Client: The target is a Nudix hydrolase domain-containing protein from Curtobacterium, possibly just one domain of it, and the binder is a 65-residue minibinder.

Target sequence: MSTFRVPVRPTLAVWTSGGIFVDAARVPMGGTFRRGDAGWPGGAFHLVVTVCVYRADGTVLLTQRAPMKEFAFGWEFPGGSAFAGETGLAAACRELLEETNVTVEPEALRRVGRFIEETALVDLFVVQEPSGSAVRADPTEVMGSRWVSLSEVTALRQNGVMAEPWGPRLDALWPAAMASILAARMAL

Starting binder: MKKSQFKSAEAVYKRVKYDAQTGDLSEEMYEYLKEELKKHADDPKAKEYLEQLEKYYEEWKKRNQ

In silico complex, binder last:
Amino acid sequence: MSTFRVPVRPTLAVWTSGGIFVDAARVPMGGTFRRGDAGWPGGAFHLVVTVCVYRADGTVLLTQRAPMKEFAFGWEFPGGSAFAGETGLAAACRELLEETNVTVEPEALRRVGRFIEETALVDLFVVQEPSGSAVRADPTEVMGSRWVSLSEVTALRQNGVMAEPWGPRLDALWPAAMASILAARMAL
Amino acid sequence: MKKSQFKSAEAVYKRVKYDAQTGDLSEEMYEYLKEELKKHADDPKAKEYLEQLEKYYEEWKKRNQ
């Protein structure tokens, strides 16, 4: 099997390094894997982190996938794979900053759930857009960004606007995300 | 020629309507959606959807000229 200890330096636009293999019980198994390599071990996962940034007005931030990526032009929450040795919180902060220029502290992120895919654990976090933040979609990472209402996310899923993997992800995760966002807004 | 990122011609058409409504039917999006519809040419409705895409794109060009 092609188990690798890959140096942690992938580019932000391309999967070039492995995530940390973890079993479904969230215990690291050791080793790393690069996307596209043959021989993915059964029961191993890499960690995908995704971040729903919300505003006080109840809208959330989506980004649009670049044309060269799988599911081109699909809309999604900002995110990507954690690097080997990177925590989910660190990966979430890094991906958000790289794609949107939004800086958040790890303590502000709330994980609302985990969806299990064949080779990935997908974590969804929520966080309020920081005061004074100015979203700038990085054209080297994404094609653009858009703020949409909570109910509009559901409509976007139904109309094929979200990148396809976000169909099952939203079915599993979006109710908890909406509940978390609504609870946070009520505590103000 | 390659596998479509949409499950059906109808799915492509739903995306076409969204992008038309939001003003996102740039030339790049138009070419992309046109190619995705062609991958579903076996669907008899694909020709109708393509005609609607052309109409929406002409409208977009007029508004953004």

What is the site like?

Consultant: It takes in two stretches of the target. One runs from a loop into a strand and includes Glu70, Phe71, Ala72 and Phe73. The other spans Arg146 to Pro165, with a loop from Gly160 to Ala163. All structures and outcomes here are computed, with no measured affinities behind them. Each variant is compared with the parent, the best design so far.

Client: What does E28V do to the starting binder?

Consultant: Predicted affinity is essentially unchanged, so the parent stays. Glu28, in the binder's second helix, rests against the target's Phe73, and valine does the same. The carboxylate seems to add little beside that ring.

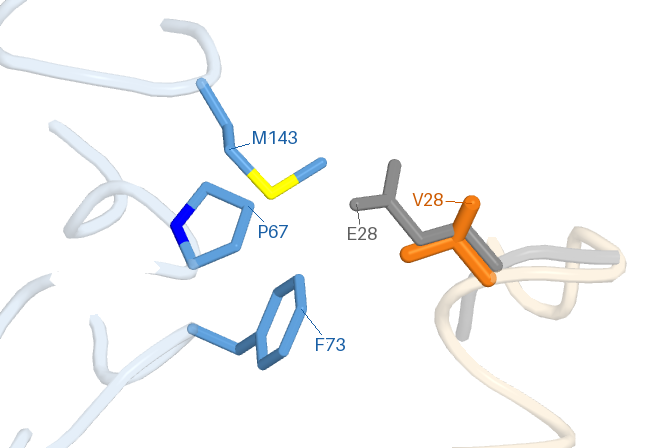
E28V near the target's Pro67, Phe73 and Met143, with the old side chain gray, the new one orange and target residues blue. Each close-up shows one of several predicted models, with close polar atoms joined by dashes; the discussion ignores those that don't recur across predictions.

Client: And R15L?

Consultant: It is predicted to bind far worse. Arg15, in the binder's first helix, hydrogen bonds to the backbone of the target's Phe73 and lies against Val161. Leucine's side chain cannot donate that bond, and the variant has no reliable modelled placement.

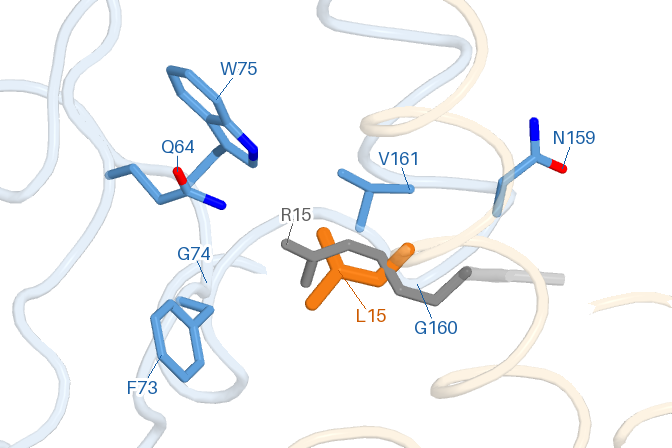
R15L with the target's Phe73, Gly74 and Val161.

Client: What about R15Q?

Consultant: Predicted binding is much weaker, with no trustworthy pose. Glutamine can donate hydrogen bonds, but it is shorter than arginine and uncharged, so polarity alone appears insufficient to reach and hold the target's Phe73 backbone.

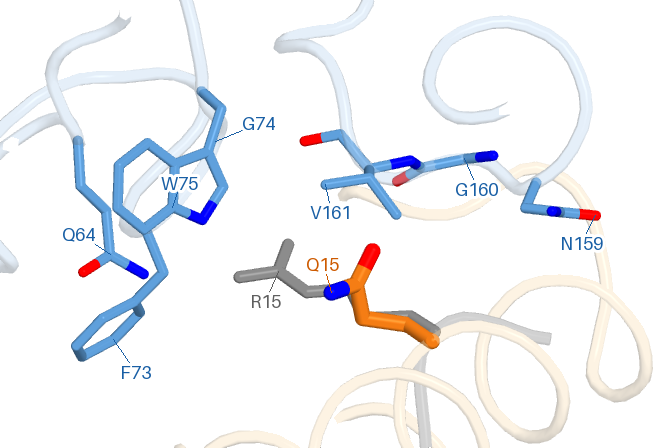
R15Q laid onto the parent's pose, near the target's Phe73 and Val161.

Client: How does F6Y fare?

Consultant: Predicted affinity increases, and this becomes the parent. Phe6, in the binder's opening loop, only grazes the target's Gly160. Tyrosine settles against it and hydrogen bonds to its backbone. Glycine leaves its backbone accessible, which plausibly suits a ring carrying a hydroxyl.

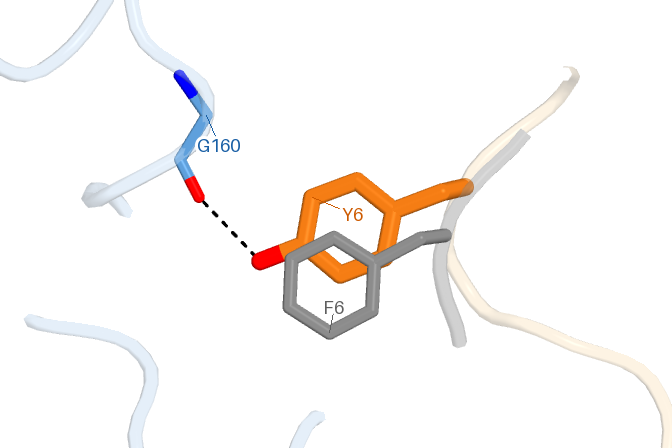
F6Y beside the target's Gly160.

Client: What happens with Q5N+R15Y+Y18F+D24N?

Consultant: Predicted binding is far weaker, and the pose is uncertain. In the parent, the binder's Gln5 and Arg15 bond to target backbone, Tyr18 bonds to Glu152, and Asp24 forms a salt bridge with Arg146. The substitutions shorten the first, replace the second with a ring, and remove the hydroxyl and charge of the others. None can be blamed individually.

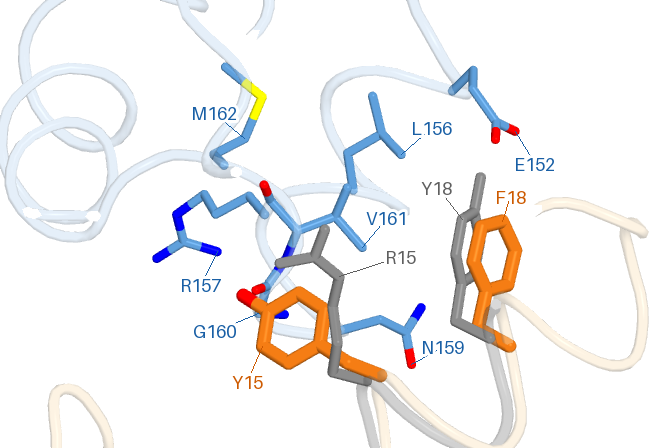
R15Y and Y18F laid onto the parent's pose, near the target's Glu152, Leu156 and Val161.

Client: And K3R?

Consultant: It is predicted to bind better and is carried forward. Lys3, in the opening loop, has no lasting contact, whereas arginine lies against the target's Glu70 and forms a salt bridge, perhaps helped by its longer reach. The binder's Gln5 also shifts, giving up its bond to Ala72 for one to the Met162 backbone and packing against Ala163 and Glu164.

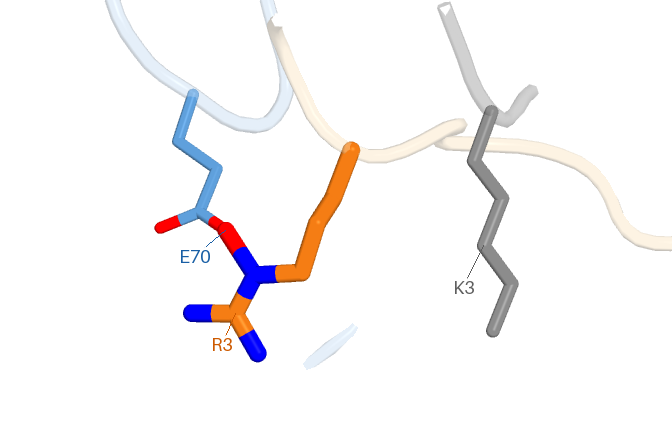
K3R and the target's Glu70, with the old binder laid onto the new pose.

Client: What does R15K do?

Consultant: Predicted affinity decreases sharply, leaving no dependable pose. Lysine keeps the positive charge, so charge alone is not enough either. The inference is that the target's Phe73 backbone and Val161 need arginine's length and flat, hydrogen-bonding guanidinium group.

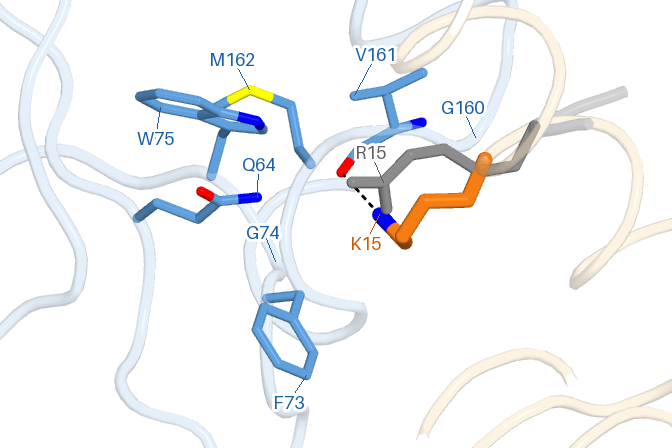
R15K with the target's Phe73, Gly74 and Val161.

Client: How about K2R+R3K+Q5P+Y32N?

Consultant: This variant is predicted to bind much worse and cannot be placed with confidence. The binder's Lys2 only brushes Glu70, but Arg3 pairs with it, Gln5 bonds to the Met162 and Glu164 backbone, and Tyr32 bonds to Ala72 while lying against Phe73. Proline cannot donate hydrogen bonds and asparagine has no ring, though the effects are inseparable here.

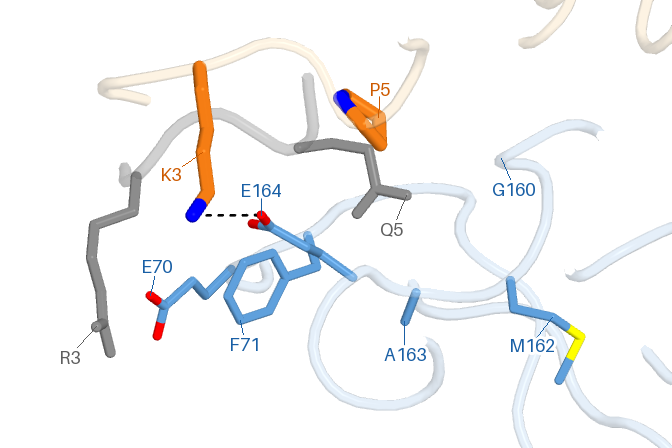
Q5P and R3K near the target's Glu70, Met162 and Glu164.

Client: And Y32P?

Consultant: Predicted binding is far weaker. Proline still touches the target's Phe73 but loses tyrosine's bond to the Ala72 backbone, and it may distort the binder's second helix. The binder's Arg15 gains contact with Gly160, but Gln5 loses its bonds to Met162 and Glu164, so the disturbance seems to spread.

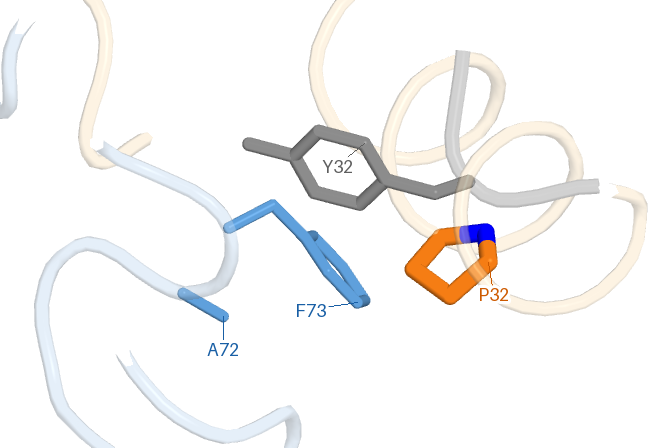
Y32P with the target's Ala72 and Phe73.

Client: What about R3L?

Consultant: Predicted affinity decreases. Leucine cannot form a salt bridge with the target's Glu70 and finds no stable partner. The binder's Gln5 returns to Ala72, losing its Met162 bond and its packing on Ala163 and Glu164. That reversal suggests arginine helps position the whole opening loop.

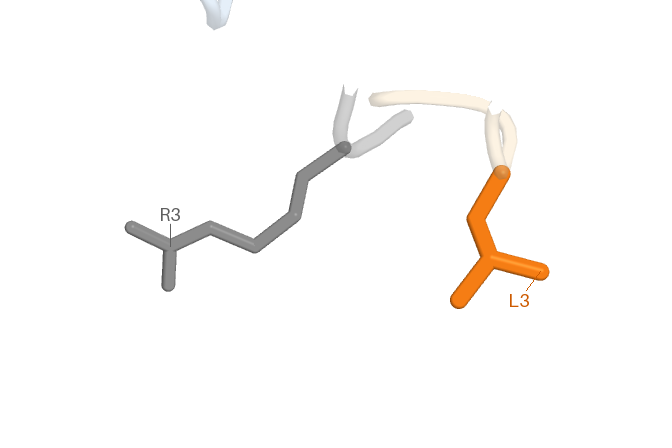
R3L, with the old binder laid onto the new pose and no target residue close enough to draw.

Client: How does K2M+S4R+K14F+E28R compare?

Consultant: It is predicted to bind far worse. On the binder, Met2 loses a faint contact with Glu70, Arg4 only skims Phe71 and Glu164, and Phe14 gives up lysine's contact with Asn159. Arg28 reaches Pro67 as well as Phe73. Tyr6 also leaves Gly160, whose backbone bonds to Gln5 instead. No single cause can be isolated.

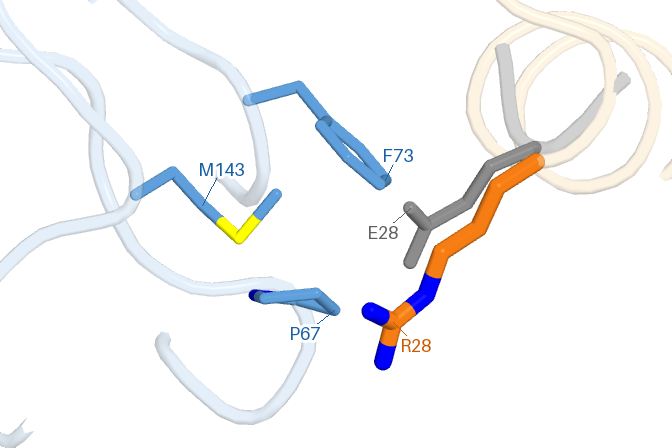
E28R near the target's Pro67, Phe73 and Met143.

Client: And M29F?

Consultant: Predicted affinity decreases steeply. Both side chains, in the second helix, touch the target's Phe73. The binder's Lys7 and Tyr32 gain packing on Glu164 and Ala72 respectively, but Tyr6 loses Gly160 entirely. Possibly the bulky, rigid ring shifts the binder enough to undo that distant contact.

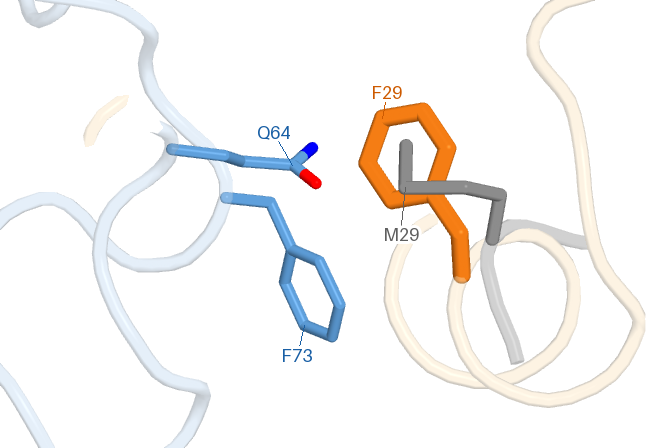
M29F beside the target's Gln64 and Phe73.

Client: What does E28A do?

Consultant: Predicted binding is about the same, and the parent is kept. Even alanine stays in contact with the target's Phe73. As with valine, neither glutamate's length nor its charge appears necessary.

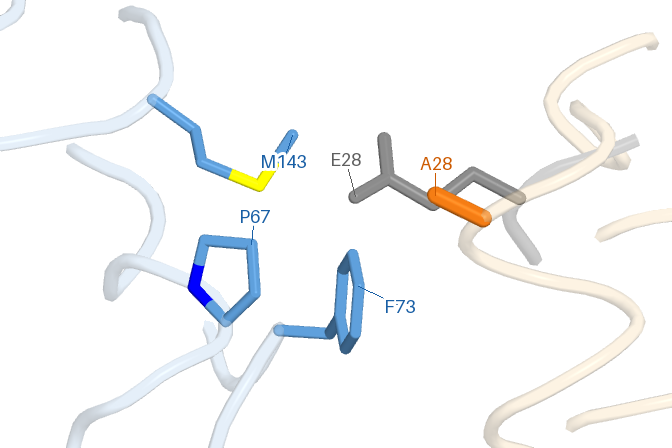
E28A near the target's Pro67, Phe73 and Met143.

Client: What about R3K+Y6F+Q21K+M29Q?

Consultant: Predicted binding is much weaker. The binder's Lys3 loses Glu70, Phe6 touches Gly160 without bonding to it, and Gln5 slips off Ala163 and Glu164. Position 21 has no persistent contact either way. Gln29 keeps Phe73 and adds a bond to the target's Gln64, yet that does not rescue a variant that reverses both earlier gains.

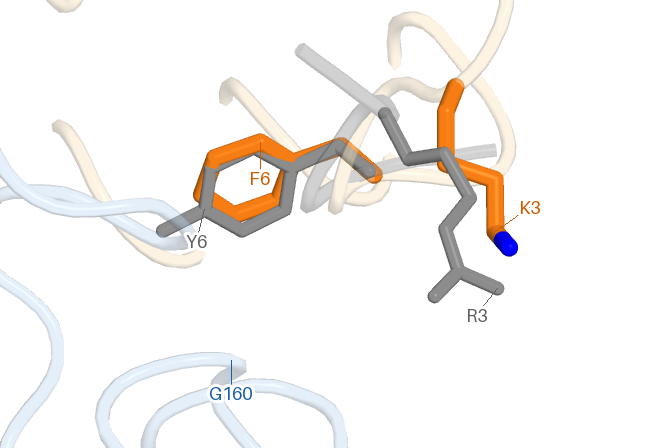
R3K and Y6F with the target's Gly160, the old binder laid onto the new pose.

Client: And Y18E?

Consultant: It is predicted to bind far worse, with no convincing pose. Tyr18, in the binder's first helix, covers the target's Leu156, Asn159 and Val161 and hydrogen bonds to Glu152. Glutamate removes the ring and puts a negative charge near both hydrophobic residues and another acid, probably a poor match.

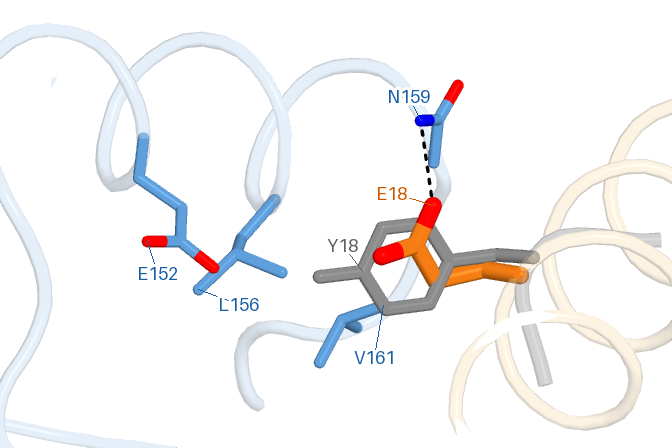
Y18E with the target's Glu152, Leu156, Asn159 and Val161.

Client: How does Q5R fare?

Consultant: Predicted affinity decreases greatly, and no reliable pose emerges. The binder's Gln5 fits against Ala163 and Glu164, bonding to the Met162 and Glu164 backbone. An amide can both donate and accept hydrogen bonds. Arginine's side chain only donates and may be too long, despite the acid nearby.

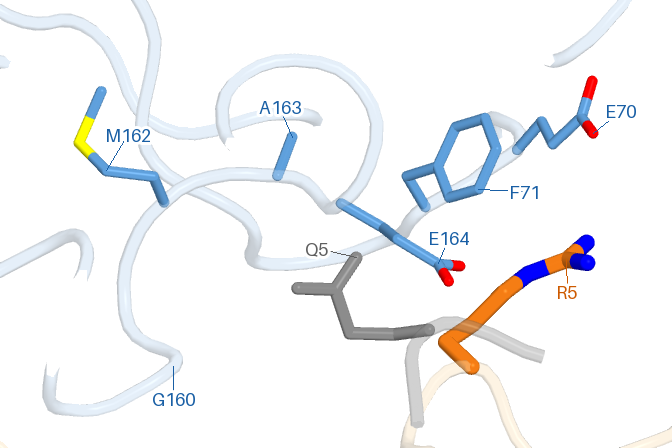
Q5R near the target's Met162, Ala163 and Glu164.

Client: What happens with S26T+E28Q+M29I+K38E?

Consultant: Predicted binding is stronger, making this the parent. The binder's Gln28 and Ile29 lie against the target's Phe73, as their predecessors do, while positions 26 and 38 stay clear of the interface before and after. The contacts do not explain the gain, and no one substitution can take the credit.

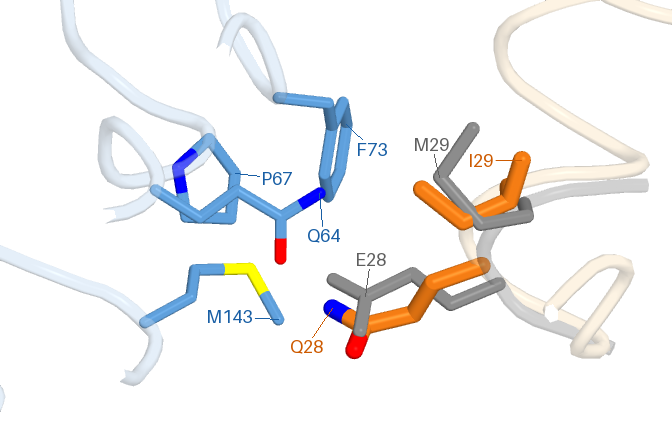
E28Q and M29I near the target's Gln64, Pro67 and Phe73.

Client: And Y6F?

Consultant: It is predicted to bind worse, so tyrosine stays. Phenylalanine still touches the target's Gly160 but loses the hydrogen bond. The binder's Gln5 and Arg15 bond to that backbone instead, apparently without compensating, and Gln5 leaves Phe71. This supports a role for the hydroxyl.

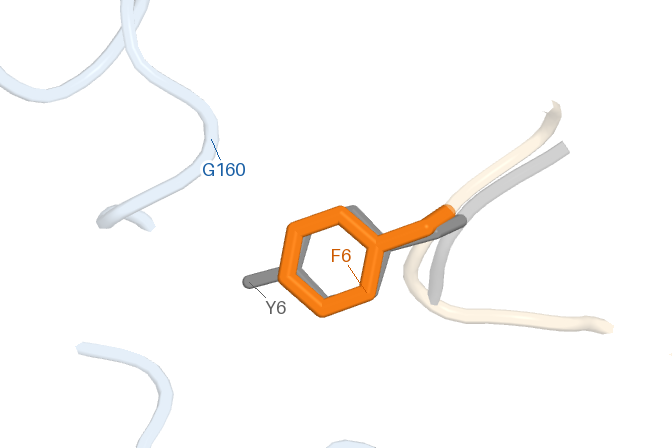
Y6F beside the target's Gly160.

Client: Which design is best overall?

Consultant: The one carrying K3R+F6Y+S26T+E28Q+M29I+K38E. It is predicted to bind far better than the starting binder, with a confidently modelled interface.

Final binder: MKRSQYKSAEAVYKRVKYDAQTGDLTEQIYEYLKEELEKHADDPKAKEYLEQLEKYYEEWKKRNQ

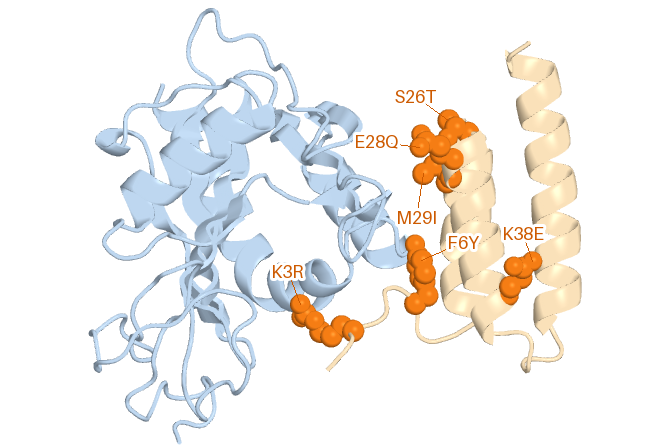
The whole final complex, with the target pale blue, the binder pale orange and side chains that differ from the start as orange spheres.

Client: So what does this target want from a binder?

Consultant: The predictions favor side chains that hydrogen bond to its exposed backbone while packing closely. On the binder, that means arginine at 15 for Phe73, glutamine at 5 for Met162 and Glu164, tyrosine at 6 for Gly160, and tyrosine at 32 for Ala72. Tyr18 supplies a ring over Leu156 and Val161.

Arginine is also favored at 3, although in the final model it rests on Phe71 rather than pairing with Glu70. The binder's Lys14 against Asn159 and Asp24 paired with Arg146 remain, but neither is tested alone. Beside the target's Phe73, position 28 tolerates small or polar residues, and 29 accommodates methionine or isoleucine.

The predictions argue against replacing Arg15, even with lysine, and against leucine at 3, arginine at 5, losing the hydroxyl at 6, glutamate at 18, phenylalanine at 29 or proline at 32.